# Nanobody substitutions against a DUF4873 domain-containing protein

The target is a DUF4873 domain-containing protein from Actinomycetes: MSDHEPAHDHDDDAGGYTGPATITVGGRRPVEANVQLIGHFDPIAGRYQWQGRIRGLKAVSDPADPPVAEGTEVRISTPHGAGEGTLSAEDAFGGHVVRGVSAPPFAQLPDDVDR

The starting nanobody, numbered sequentially rather than by an antibody scheme, is: QVQLQESGGGLVMTGGSLRLSCAVSGRTFILLEVAWFRQAPGKEREFVSGMDVVDGETYSADSVKDRFTISRDKTKNTVYLQMNSLKPEDTAVYYCAAVVWEINGNGRRYIIDEYWGQGTQVTVSS

The predicted pose of the binder on its target:
Amino acid sequence: MSDHEPAHDHDDDAGGYTGPATITVGGRRPVEANVQLIGHFDPIAGRYQWQGRIRGLKAVSDPADPPVAEGTEVRISTPHGAGEGTLSAEDAFGGHVVRGVSAPPFAQLPDDVDR
Amino acid sequence: QVQLQESGGGLVMTGGSLRLSCAVSGRTFILLEVAWFRQAPGKEREFVSGMDVVDGETYSADSVKDRFTISRDKTKNTVYLQMNSLKPEDTAVYYCAAVVWEINGNGRRYIIDEYWGQGTQVTVSS
């Protein structure tokens, strides 16, 4: 879950996960990368939505793989579940935003329903 | 909306030091990553130094790794770049940039996006 340092309670979530995950970009080989994922209930859509950021994906990917294009499908597996989404193109920081399209790959928290 | 504003640039002699500051302001947000980039005239913008705010790891381009240090003052929401042993080739406009998570923007859904400052000039003279 969270680190055991006294300054960290947990990952400040209204539903989310921060830590290592297995990332499968399209049909590529799965790789391990760190993610920060967060979810919320969307009252307009009437369903839970999630998004996040994958860091360091290029460093763990095959150098021969083409750059990730905007909208590329991704599967993310964490210790708490698996989910699917789409990736942004690589930003200036070398990271990718992920926008969920499935149920989240982590446990949902109900505090968003009061909003 | 998140805004970044750089300061601290100026003219300095070779071998000197400068500290750049970047004030990050806006509505409710969480910083995920912060970095400094630079662009010399006629050249592409290049990465200088960055920080993963979540775990505190920092990274620097090889050309500056022994001379520049990125840091952050969490209480002031300010990012710094300490530049030591400056060289004429460090002359550039320096940009602060951040990846943020906006938790509660005016009826909008939560988003992760990238914001940039307008830049501050650093000139290193012989």

All structures and effects on binding described here are computed predictions, not experimental measurements.

## CDR3 and the target strands

The first mutant has phenylalanine in place of Trp101, arginine in place of Ile103, tryptophan in place of Tyr110 and valine in place of Ile112. In the starting binder, Trp101 rests on target Ile38, Tyr110 makes a backbone hydrogen bond to target Gln51, Ile112 meets target Gly52 and Val97, and Ile103 has no lasting contact. The mutant is superior by the score and becomes the parent.

In a shifted pose, Phe101 spans target Gln36, Leu37, Ile38 and Gly52, while Trp110 covers target Ile38, His40 and Gln51. Val112 keeps its predecessor's partners, Arg103 grazes target His40, and binder Arg108 gains target Ile44. Broader aromatic coverage of the strands may explain the gain, although no substitution is isolated.

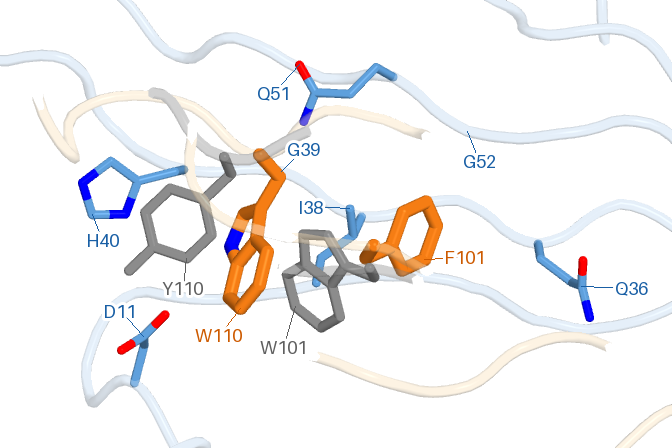
Phenylalanine in place of Trp101 and tryptophan in place of Tyr110 near target Ile38, His40 and Gln51, with the old binder overlaid on the new pose (old side chains gray, new orange, target residues blue). Here and below, any dashes link polar atoms that lie close in one sampled model; the description keeps to bonds found in a majority of the models.

## CDR1, CDR2 and the CDR3 contact with target Ile44

Tryptophan in place of Phe29, which brushes target Ser2, is paired with histidine in place of Arg108, which lies against target Ile44. The pair is predicted to destabilize the complex. Trp29 grazes target Pro6, while His108 retains Ile44 and adds a backbone hydrogen bond to target His40. These contacts do not explain the decline.

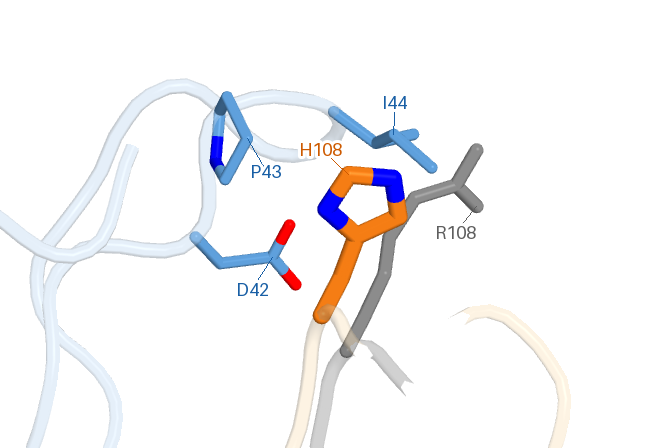
Histidine in place of Arg108, with target Asp42, Pro43 and Ile44.

Another mutant carries glycine in place of Ile30, isoleucine in place of Leu32, glutamate in place of Asp52 and glutamine in place of Asp55. Ile30 skims target Ile38, and Leu32 contacts target Gln36, partly through a backbone hydrogen bond. Asp52 forms a salt bridge with target Arg55, which binder Asp55 only brushes. The combination is inferior by the score.

The pose moves, Gly30 loses contact, and Ile32 meets target Gln36 and Arg53 without the hydrogen bond. Glu52 bonds to target Gln36, Gln55 grazes target Thr18 and Gly19, and binder Tyr59 settles against target Arg55. The rearranged loops may fit less well overall.

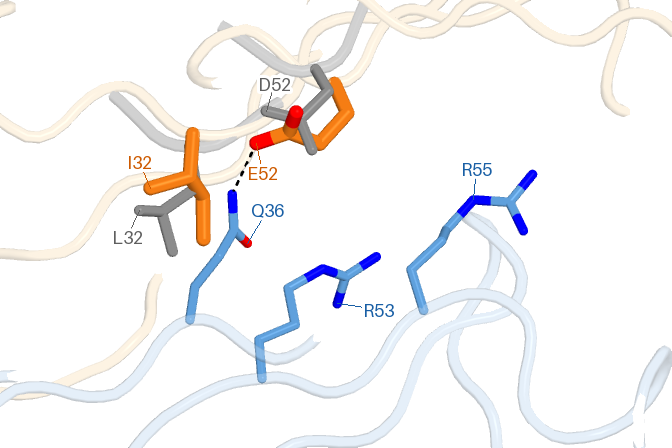
Glutamate in place of Asp52 and isoleucine in place of Leu32, with target Gln36, Arg53 and Arg55.

Tyrosine in place of Leu31, which skims target Asp3, accompanies asparagine in place of Val54, which rests on target Thr18. Predicted stability falls. In an altered pose, Tyr31 brushes target His8 and Asn54 only grazes target Thr18 and Gln36. Looser packing at Thr18 may outweigh a new contact between binder Leu32 and target Arg53.

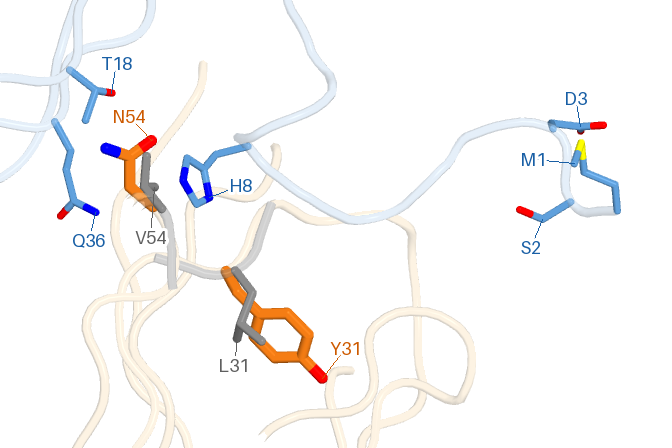
Asparagine in place of Val54 and tyrosine in place of Leu31, with target Asp3, His8, Thr18 and Gln36.

## Contacts around target Gln49 and Arg55

Asparagine in place of Phe101, the ring spanning target Gln36 to Ile38 and Gly52, comes with phenylalanine in place of Arg109, which hydrogen-bonds to target Gln49. This mutant is inferior by the score. Asn101 keeps Ile38 and bonds to target Gln51, while Phe109 merely skims Gln49. As the pose shifts, binder Trp110 leaves target Ile38 and binder Leu32 leaves target Gln36. New contacts, including a salt bridge from binder Arg108 to target Asp42, apparently cannot offset the lost packing and the lost bond to Gln49.

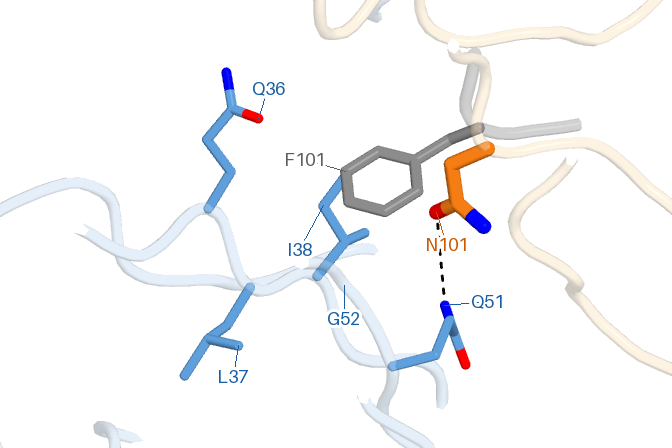
Asparagine in place of Phe101, with target Gln36, Leu37, Ile38, Gln51 and Gly52.

Isoleucine in place of Asp52, the salt-bridge partner of target Arg55, comes with glutamine in place of Arg109, the hydrogen-bond partner of target Gln49. The pair is predicted to stabilize the complex, and this mutant becomes the parent.

Ile52 still lies against Arg55, probably using its aliphatic stem, so the salt bridge appears dispensable. Gln109 rests on target His40 and hydrogen-bonds to target Asp42 and Gln49. An amide can both donate and accept hydrogen bonds, which may suit this polar patch, but either substitution could supply the gain.

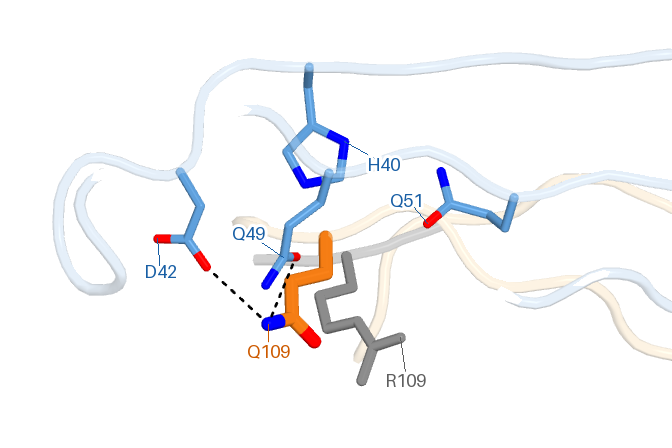
Glutamine in place of Arg109, with target His40, Asp42, Gln49 and Gln51.

## CDR3 packing from target Ile38 to Val97

Isoleucine in place of Val99, which meets target Arg53 and Phe93, is combined with threonine in place of Gly107, which has no regular partner. The mutant is comparable by the score, and the parent is retained. Ile99 keeps both contacts and Thr107 finds none. In a shifted pose, binder Glu33 gains target Arg55 while Gln109 loses its bond to target Gln49, changes that may cancel.

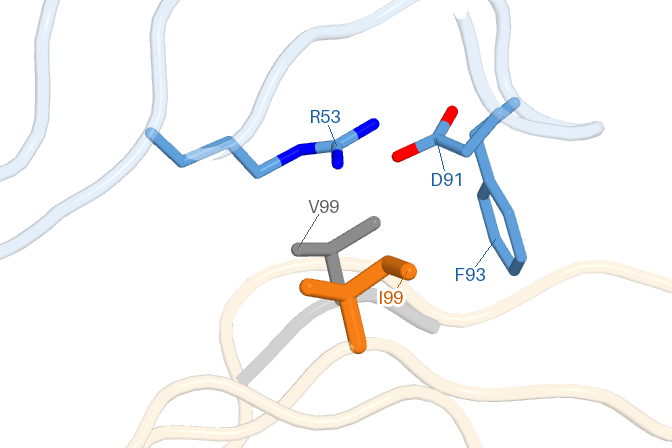
Isoleucine in place of Val99, with target Arg53, Asp91 and Phe93.

Asparagine in place of Ala98, which skims target Phe93, joins leucine in place of Trp110, which covers target Ile38 and His40. Together they are predicted to destabilize the complex. Both positions keep their partners, and Leu110 adds a backbone hydrogen bond to target Gln51. However, binder Phe101 trades target Leu37 for Gln51, binder Val54 leaves target Thr18, and the Gln109 bond to target Gln49 disappears. The larger indole may help hold the surrounding contacts in position.

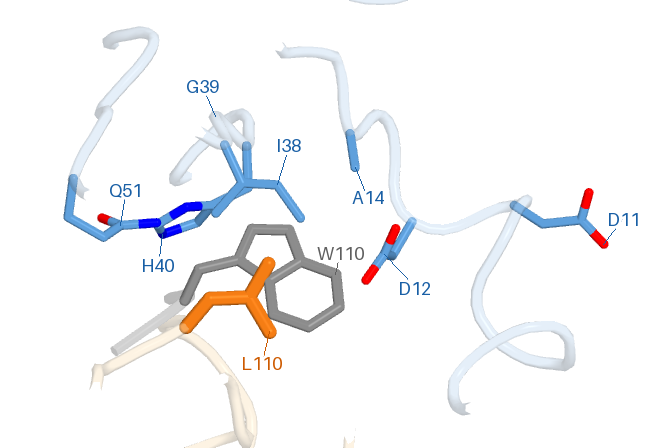
Leucine in place of Trp110, with target Ile38, Gly39, His40 and Gln51.

The next mutant has isoleucine in place of Leu31, now without a consistent partner, and threonine in place of Val112, which touches target Gly52 and Val97. Predicted stability is essentially unchanged, and the parent stays. Ile31 remains free, and Thr112 keeps only Val97. Binder Leu32 gains target Arg53, while Gln109 loses its bond to target Gln49. Threonine's valine-like shape probably makes it tolerable.

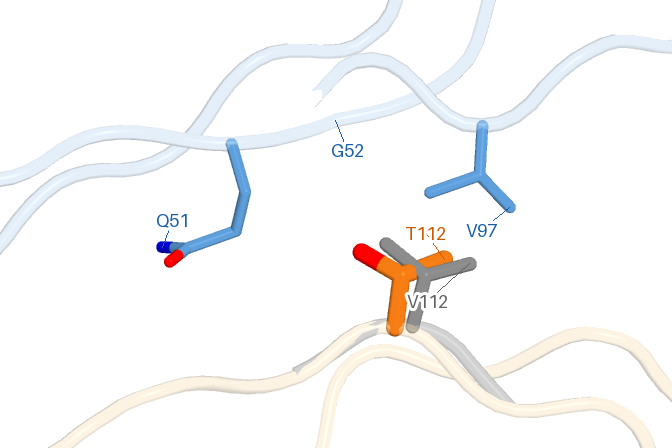
Threonine in place of Val112, with target Gln51, Gly52 and Val97.

## CDR1 and the surroundings of target Phe93

Methionine in place of Ala97, which sits against target Phe93, is paired with serine in place of Arg103, which grazes target His40. The mutant is far inferior by the score. No reliable pose emerges, so new contacts cannot be assigned. Methionine may disrupt a close fit between alanine and the Phe93 ring.

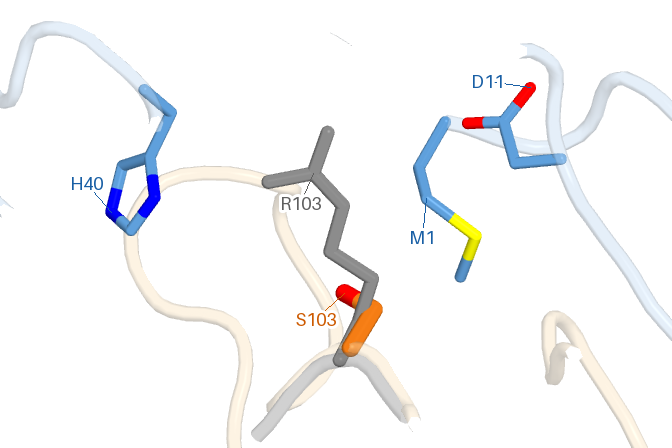
Serine in place of Arg103, overlaid on the parent's pose, with target Met1, Asp11 and His40.

In CDR1, one mutant has aspartate in place of Arg27, threonine in place of Ile30, aspartate in place of Leu31 and phenylalanine in place of Leu32. Arg27 and Leu31 lack regular partners, Ile30 skims target Ile38, and Leu32 rests on target Gln36. The set is predicted to destabilize the complex greatly.

The pose changes, and of the new residues only Asp31 grazes the target, at Gln36. Binder Val54 and Phe101 lose target Thr18 and Leu37, respectively, and the Gln109 bond to target Gln49 breaks. Lost packing may be compounded by added negative charge near the target's acidic N-terminal segment.

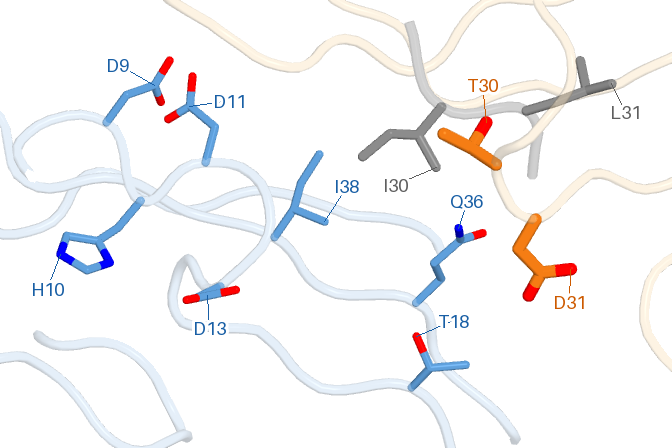
Threonine in place of Ile30 and aspartate in place of Leu31, with target Asp9, Asp11, Asp13, Gln36 and Ile38.

Serine in place of Thr28, tyrosine in place of Glu33, tryptophan in place of Val99 and methionine in place of Arg103 are introduced together. Glu33 and Val99 both contact target Arg53 and Phe93, with Glu33 forming a salt bridge to the arginine. Arg103 brushes target His40, and Thr28 has no stable contact. By the score, the result is far inferior, and its placement is uncertain. Bulky rings may crowd Phe93, and tyrosine cannot preserve the salt bridge.

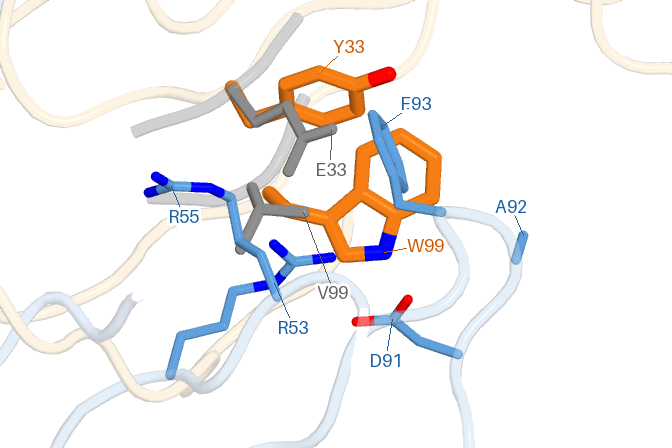
Tyrosine in place of Glu33 and tryptophan in place of Val99, overlaid on the parent's pose, with target Arg53, Arg55 and Phe93.

Tyrosine in place of the unengaged Leu31 is combined with leucine in place of Ala97, the neighbor of target Phe93. A large destabilization is predicted, with no dependable pose. Because an earlier mutant with Tyr31 still adopted a pose, suspicion falls mainly on Leu97.

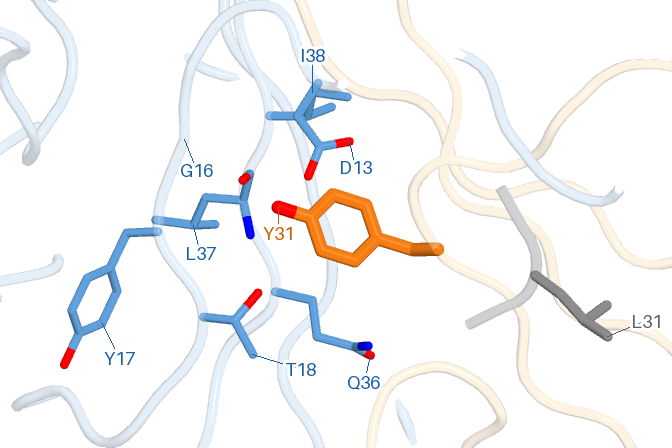
Tyrosine in place of Leu31, overlaid on the parent's pose, with target Tyr17, Thr18, Gln36 and Ile38.

Tyrosine in place of Glu33, which contacts target Arg53 and Phe93, now accompanies tyrosine in place of Trp110, which covers target Ile38 and His40. This mutant is far inferior by the score and cannot be placed with confidence. The starting design accommodates Tyr110, so losing Glu33 and its salt bridge is the likelier cause.

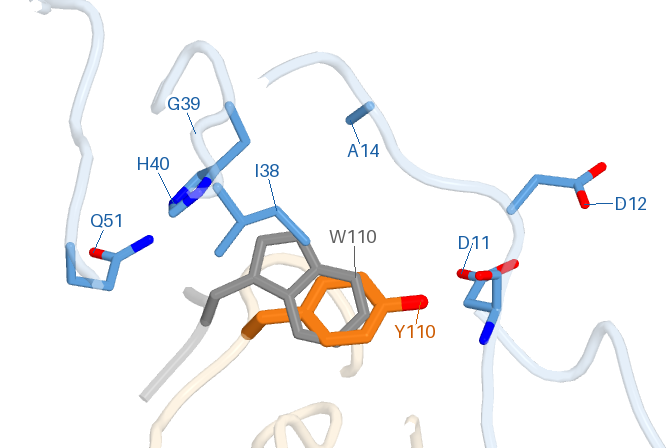
Tyrosine in place of Trp110, overlaid on the parent's pose, with target Ile38, His40 and Gln51.

Another mutant has lysine in place of Arg27, phenylalanine in place of Tyr59, serine in place of Ala97 and proline in place of Phe101. Arg27 is unengaged, Tyr59 skims target Phe93, Ala97 rests against it, and Phe101 spans target Gln36 to Ile38 and Gly52. The substitutions are predicted to destabilize the complex severely, leaving no credible pose. Proline removes the aromatic surface and constrains the backbone, while serine adds polarity beside Phe93; either could contribute.

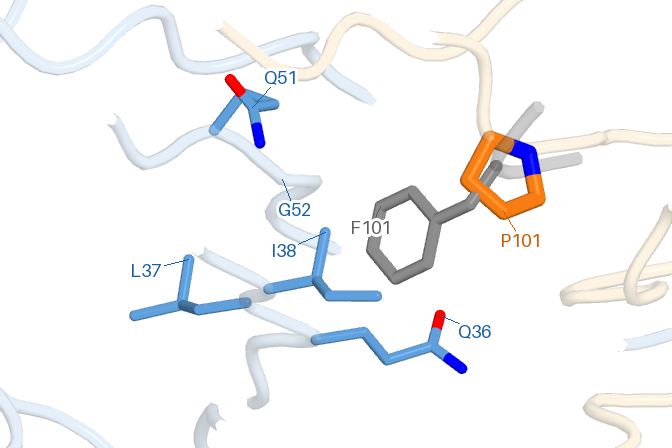
Proline in place of Phe101, overlaid on the parent's pose, with target Gln36, Leu37, Ile38 and Gly52.

## CDR2 beside target Thr18

Glycine in place of Thr28, which has no lasting contact, is paired with tyrosine in place of Val54, which rests on target Thr18. The mutant is comparable by the score and is not carried forward. The pose shifts, Gly28 stays free, Tyr54 retains Thr18, and binder Glu33 gains target Arg55. Position 54 apparently has room for a larger side chain that preserves the packing.

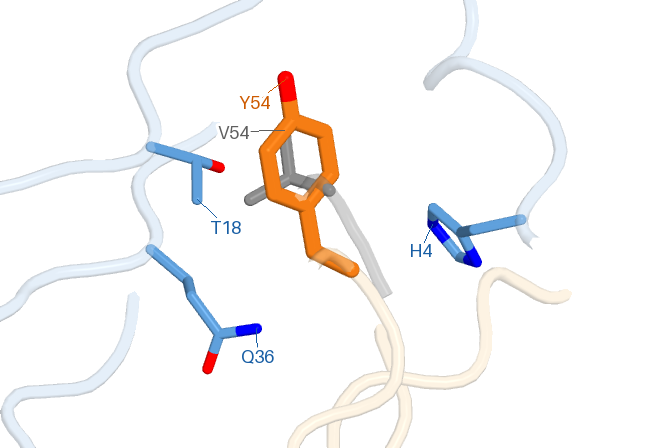
Tyrosine in place of Val54, with target His4, Thr18 and Gln36.

## The interface as a whole

The best design carries Ile52, Phe101, Arg103, Gln109, Trp110 and Val112. It is far superior to the start by the score, and its interface is confidently predicted.

Its sequence is: QVQLQESGGGLVMTGGSLRLSCAVSGRTFILLEVAWFRQAPGKEREFVSGMIVVDGETYSADSVKDRFTISRDKTKNTVYLQMNSLKPEDTAVYYCAAVVFERNGNGRQWIVDEYWGQGTQVTVSS

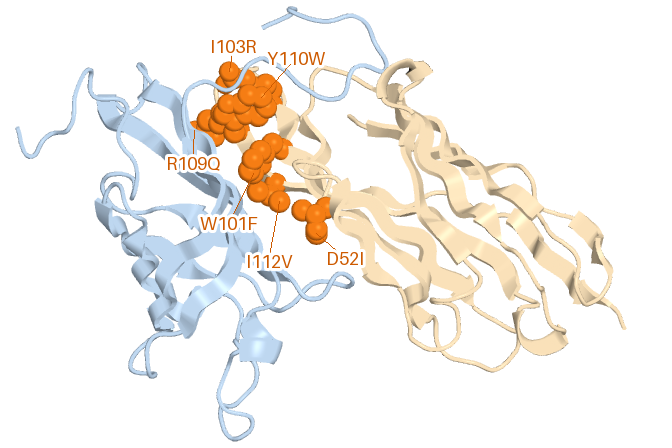
The final complex, with the target pale blue, the binder pale orange and side chains that differ from the start shown as orange spheres.

The predictions favor a close fit around target Ala92 and Phe93, supplied by binder Ala35, Phe37, Ala97, Val99 and Trp116. Binder Glu114 also meets Phe93, despite a like charge nearby at target Asp91. Alanine is preferred at binder position 97, valine or isoleucine at 99, and glutamate at 33 to pair with target Arg53.

Across the target strands, they favor binder Phe101 and Trp110 over target Ile38, with valine or threonine at 112 against target Val97. Binder Gln109 suits the polar patch of target His40, Asp42 and Gln49, and binder Arg108 reaches target Ile44. Binder Leu32, Ile52 and Val54 provide nonpolar packing against target Gln36, Arg55 and Thr18, respectively.

The predictions disfavor replacing binder Ala97 or Glu33, placing a bulky ring at 99, removing the aromatic rings at 101 or 110, and making CDR1 more acidic. Each of these preferences is inferred from mutants carrying several substitutions.